# Interface mutations in a nanobody designed against PhnA

The starting nanobody covered a surface of the Bacteroidota PhnA protein formed mainly by a helix and loop near the N-terminus and a later helical stretch with its adjoining loop. All structures and binding effects described here, however plausible, were computed rather than measured.

Target sequence: MSINPQLQNRSNQACELCLNPDSDLNAYTVPPRNESIENQVVLCSECLGQIASGDYTNTHHWRCLEGSIWSEVPSVQVLSYKIMSRLSSTEEWARDTIESVYLDESLVEWANAEDALEAGKVIHKDSFGVVLETGDSVILTQNLNVKGTSYIAPKGTMVRKIKLVPDNADQIEGKINGDTIVILTRFVRKSV

Starting binder: QVQLQESGGGLVQPGGSLRLSCAASGFTIGEYATSWVRQAPGEGREWVSSITPKNGIPYYADSVKGRFTIARDNVKNTLYLLMDSLKSDDTAVYYCARYGSRDSGASWGQGTQVTVSS

Numbering is sequential along each chain and follows no antibody scheme. Residues belong to the binder unless marked as the target's.

CDR3 spanned target Arg10, Asn12, Leu19 and the segment from Gly67 to Glu72. Ala33 in CDR1 and Thr52 in CDR2 lay against target Trp70, while framework Asp62 formed a salt bridge with target Arg63. Each variant was made from and compared with the reference, the best design up to that point.

## 1. Tyr32His/Tyr99Arg/Ser101Thr

Following Tyr32His/Tyr99Arg/Ser101Thr, predicted affinity decreased sharply. In the reference, Tyr32 and Ser101 rested against target Glu72, and Tyr99 in CDR3 covered target Leu19, Gly67, Ser68 and Ser71. Arginine may have suited that uncharged patch poorly, but the variant could not be placed reliably, and the mutations' effects were inseparable.

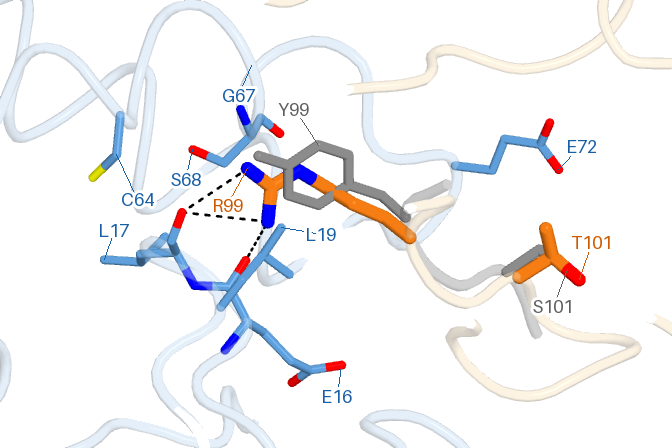
Tyr99Arg/Ser101Thr near target Leu19, Gly67 and Glu72, with old side chains gray, new ones orange and target residues blue. Throughout, dashed lines are the polar contacts of just the one model drawn; the discussion ignores those that don't recur across predictions.

## 2. Gly100Thr

With Gly100Thr introduced, computed affinity fell steeply. The Gly100 backbone had hydrogen-bonded to target Ser71 and the main chain of target Glu72. A branched side chain may have hindered this close approach, although no dependable model of the complex emerged.

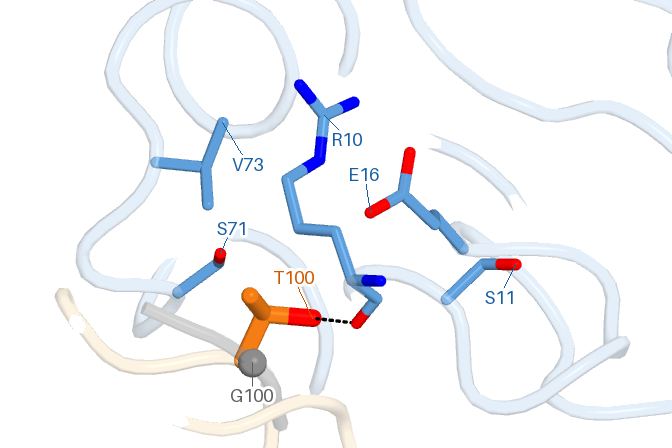
Gly100Thr with target Arg10, Ser71 and Val73.

## 3. Tyr99Gln

Tyr99Gln yielded a binder predicted to grip the target far less firmly. Its binding position was uncertain, but flexible, polar glutamine probably could not replace the broad ring lying over target Leu19, Gly67 and Ser68.

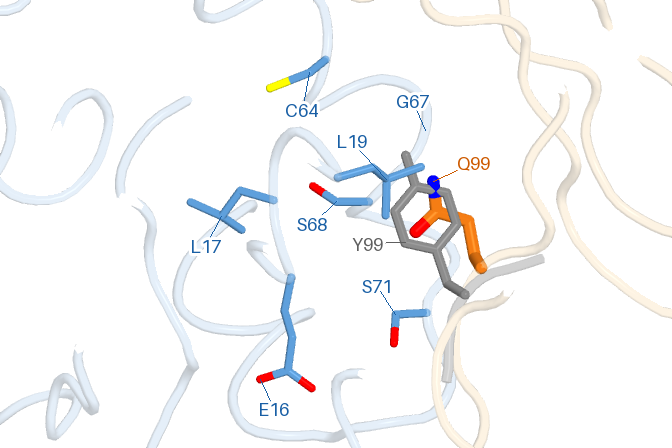
Tyr99Gln with target Leu19, Gly67, Ser68 and Ser71.

## 4. Ser50Lys

Following Ser50Lys, modelled affinity decreased greatly. Ser50 in CDR2 had only grazed target Glu66 and Gly67. Lysine could in principle pair with the glutamate, but may have lacked room; the variant gave no trustworthy pose to check this.

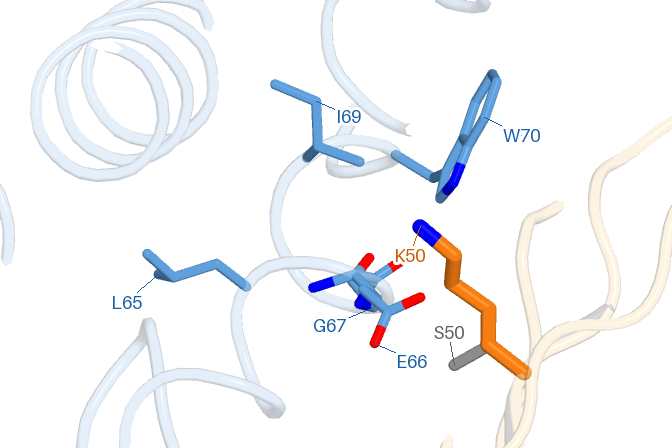
Ser50Lys laid onto the reference pose, with target Glu66, Gly67 and Trp70.

## 5. Ala97Gly/Gly105Pro/Ala106Leu

With Ala97Gly/Gly105Pro/Ala106Leu introduced in CDR3, predicted affinity rose, and this variant became the reference. Leu106 kept the backbone hydrogen bonds to target Arg10 and Asn12 and added packing against target Ser11 and Leu19. Pro105 leaned on target Arg10, which glycine had merely brushed, while Gly97 gave up a faint contact with target Leu19.

Elsewhere, Val37 reached target Leu19 and Tyr59 reached target Glu66. Fuller packing and a stiffer loop were plausible causes, but no single mutation could be credited.

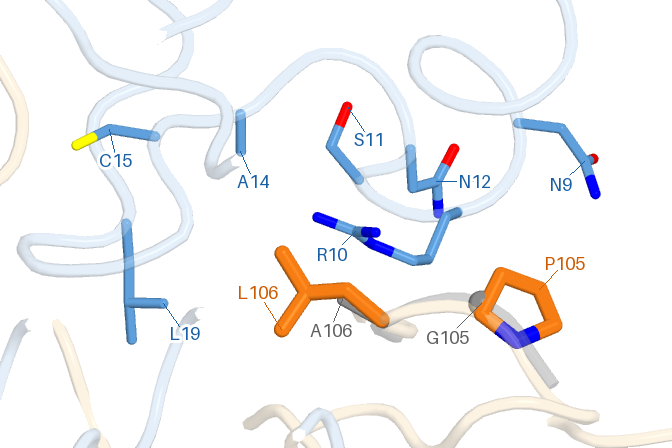
Gly105Pro/Ala106Leu with target Arg10, Ser11, Asn12 and Leu19.

## 6. Leu106Gln

Leu106Gln yielded a binder expected to hold the target more firmly, and it was carried forward. Gln106 retained the backbone bonds and its contact with target Ser11, and exchanged packing on target Leu19 for Glu16. Its amide also hydrogen-bonded to the main chain of target Ser11, Ala14 and Cys15. Leucine's side chain cannot satisfy such polar groups, which probably explained the gain.

The pose shifted as well: Glu43 bonded to target His60, Arg45 packed against target Leu19, and Trp47 left target Arg63 and Cys64 for Gly67.

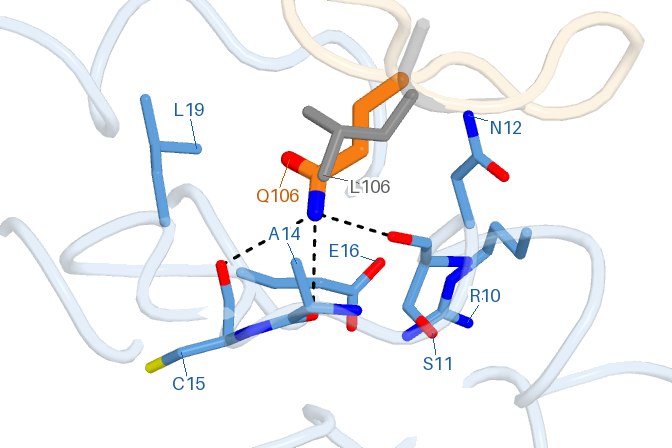
Leu106Gln with target Ser11, Ala14, Cys15 and Glu16.

## 7. Ala33Lys/Thr52Trp/Pro105Trp

Following Ala33Lys/Thr52Trp/Pro105Trp, computed affinity decreased sharply. Ala33 and Thr52 had packed against target Trp70, and Pro105 against target Arg10. The variant adopted a different pose, with Lys33 bonded to the backbone of target Ile51, Trp52 on a patch including target Tyr28 and Pro31, and Trp105 without a stable partner. The larger side chains may not have fitted the original site.

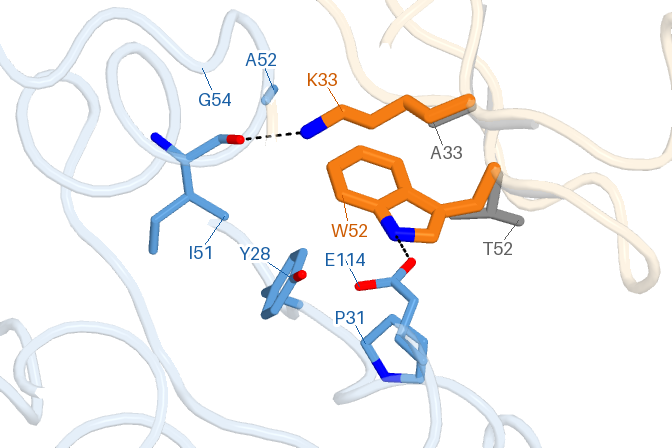
Ala33Lys/Thr52Trp with target Tyr28, Pro31, Ile51 and Glu114, the old binder laid onto the new pose.

## 8. Ser50Met

With Ser50Met introduced, predicted affinity fell. Methionine contacted target Trp70, as serine did in the reference, but Ala33, Thr52 and Tyr99 all lost that ring. The longer side chain apparently crowded out its neighbors, consistent with the lysine result.

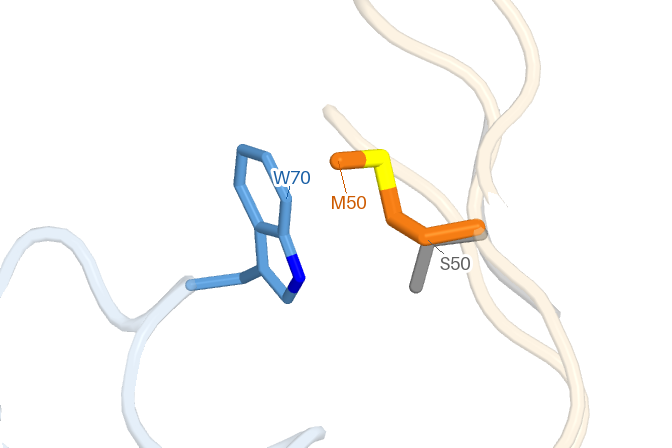
Ser50Met beside target Trp70.

## 9. Gly100Tyr/Pro105Thr/Ser107Leu

Gly100Tyr/Pro105Thr/Ser107Leu yielded a binder with a much weaker predicted grip. Tyr100 kept the backbone bond to target Glu72 and packed against target Arg10, Glu72 and Val73, but lost the bond to target Ser71. Thr105 touched target Asn9 as well as Arg10, and Leu107, like serine, scarcely reached target Asn12. These largely expanded contacts did not explain the loss; replacing glycine and proline may have strained the loop.

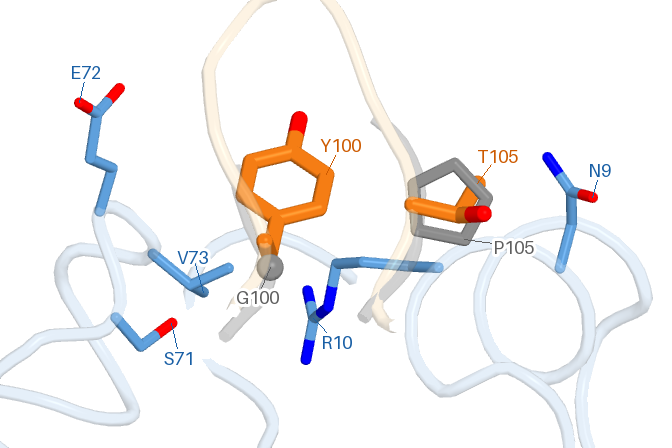
Gly100Tyr/Pro105Thr with target Arg10, Ser71, Glu72 and Val73.

## 10. Thr52Ser/Pro105Gly/Gln106Pro

Following Thr52Ser/Pro105Gly/Gln106Pro, modelled affinity decreased greatly. The smaller Ser52 and Gly105 kept only marginal contact with target Trp70 and Arg10, respectively. Pro106 rested on target Ser11 and Asn12 but made none of glutamine's hydrogen bonds. Proline lacks both a backbone NH and a polar side chain, making it a likely contributor, though it was not tested alone.

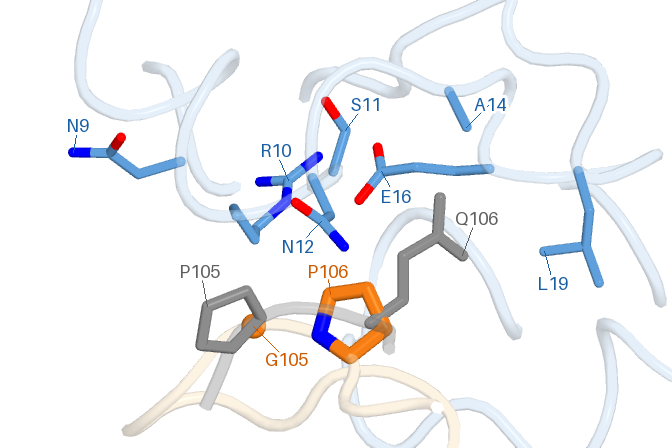
Pro105Gly/Gln106Pro with target Arg10, Ser11, Asn12 and Ala14.

## 11. Ser50Asp/Tyr59Phe/Ser107Arg

With Ser50Asp/Tyr59Phe/Ser107Arg introduced, expected affinity fell steeply. Ser50 and Tyr59 had both lain against target Trp70, while Ser107 had skimmed target Asn12. No reliable pose was obtained. Aspartate might have been too large or repelled by target Glu66, but the other mutations could also have contributed.

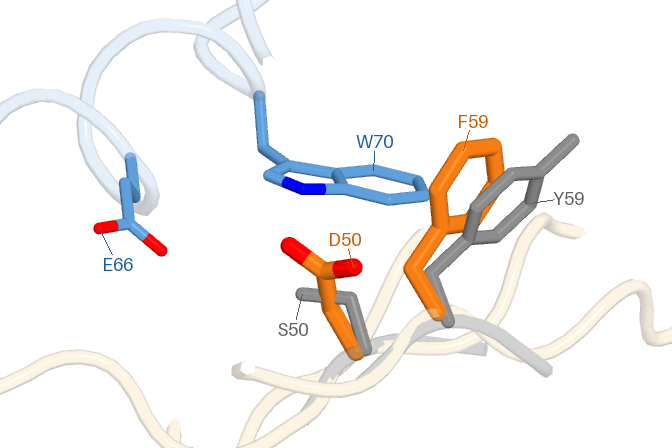
Ser50Asp/Tyr59Phe laid onto the reference pose, with target Glu66 and Trp70.

## 12. Ser101Gly

Ser101Gly yielded a binder predicted to grip less firmly than the reference. Packing against target Glu72 gave way to glancing contacts with target Arg10, Glu72 and Val73. Removing the side chain probably cost useful surface and may have loosened CDR3.

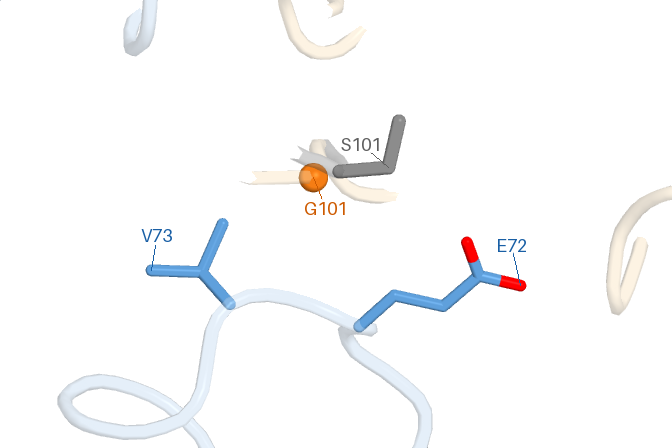
Ser101Gly with target Glu72 and Val73.

## 13. Pro105Tyr

Following Pro105Tyr, computed affinity decreased sharply. Tyrosine preserved the contact with target Arg10 and added one with target Asn12, so contacts did not account for the result. Proline's restraint on the backbone may have mattered more than extra surface.

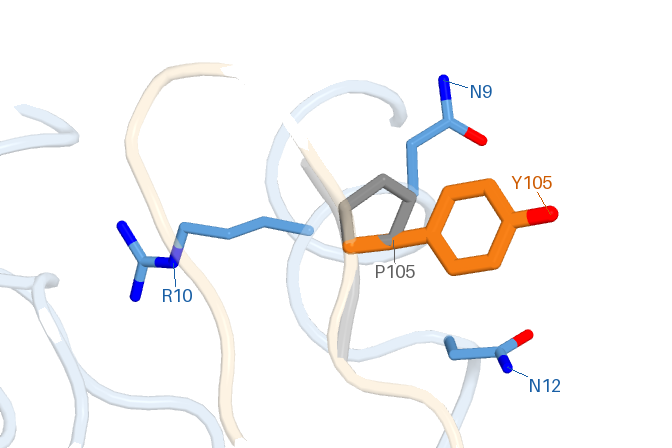
Pro105Tyr with target Asn9, Arg10 and Asn12.

## 14. Tyr99Gln

With Tyr99Gln introduced into the current reference, predicted affinity again fell steeply. Here Tyr99 had touched target Trp70 in addition to Leu19, Gly67, Ser68 and Ser71, and the variant could not be positioned with confidence. The remodelled CDR3 apparently still depended on the ring.

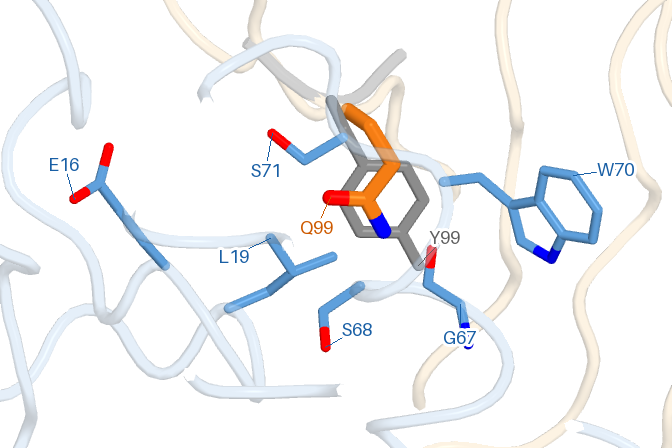
Tyr99Gln with target Leu19, Gly67, Ser68 and Trp70.

## 15. Glu31Asp/Gly97Ala/Arg102His

Glu31Asp/Gly97Ala/Arg102His yielded a binder with a firmer predicted grip, which became the reference. His102 settled against target Pro74, whereas arginine had only brushed target Val73. Asp31 and the restored Ala97 gained faint contacts with target Glu72 and Leu19, respectively.

As the pose shifted, Arg45 gained hydrogen bonds to target Leu19 and Asn20, Glu43 released target His60, and Trp47 left target Gly67 and Trp70. Aromatic rings often pack well on proline, but the contribution of His102 was not isolated.

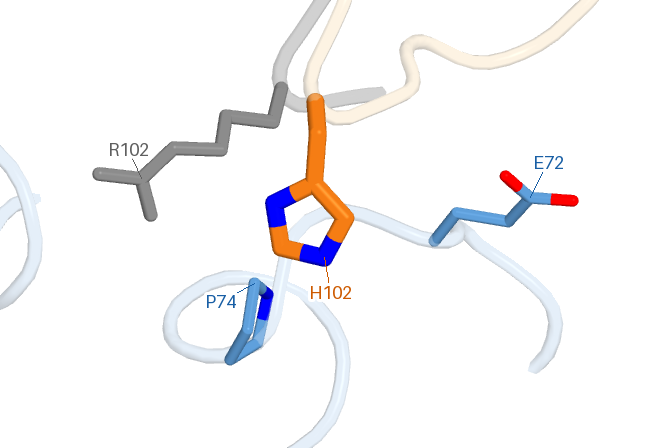
Arg102His with target Glu72 and Pro74.

## 16. Tyr59Asn

Following Tyr59Asn, predicted affinity was roughly maintained, and the reference was kept. Asparagine contacted target Glu66 as tyrosine had, suggesting that this ring was dispensable. Trp47 lost its packing and Ser50 its hydrogen bond with target Glu66, and Gly100 its bond to target Ser71, without evident cost.

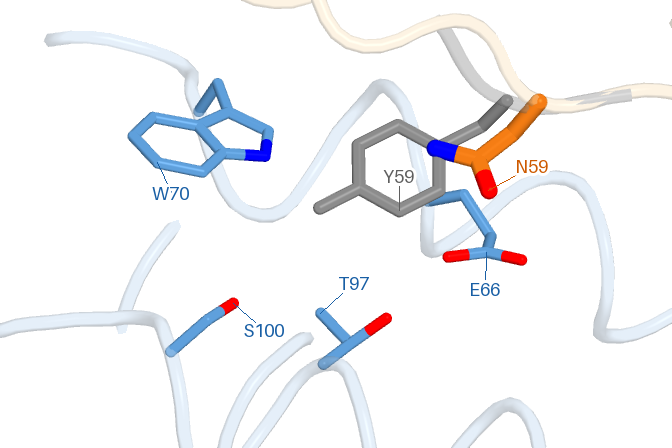
Tyr59Asn with target Glu66, Trp70, Thr97 and Ser100.

## Final design and target preferences

Variant 15 was the best overall, with a confidently modelled interface and far better predicted binding than the start. Its net mutations were Glu31Asp/Arg102His/Gly105Pro/Ala106Gln.

Final binder: QVQLQESGGGLVQPGGSLRLSCAASGFTIGDYATSWVRQAPGEGREWVSSITPKNGIPYYADSVKGRFTIARDNVKNTLYLLMDSLKSDDTAVYYCARYGSHDSPQSWGQGTQVTVSS

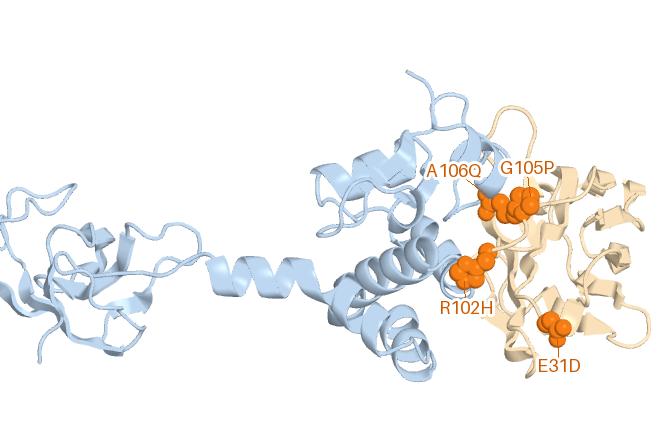
The final complex, with the target pale blue, the binder pale orange and side chains that differ from the start as orange spheres.

The predictions favored an interface centered on CDR3. They preferred tyrosine at 99 over target Leu19 and Gly67, glycine at 100 and serine at 101 beside target Glu72, proline at 105 against target Arg10, and glutamine at 106 to bond with the target's exposed backbone. Histidine at 102 was supported only in combination.

Around target Trp70, the predictions favored a small residue at 50 and, less certainly, at 33 and 52, while 59 tolerated asparagine. Framework Arg45, Trp47, Asp62 and Trp108 extended the interface but were never varied. The changes to avoid, on these predictions, were longer side chains at 50, any of the tested replacements for Tyr99 or Gly100, glycine at 101, large aromatics at 105 and, probably, proline at 106.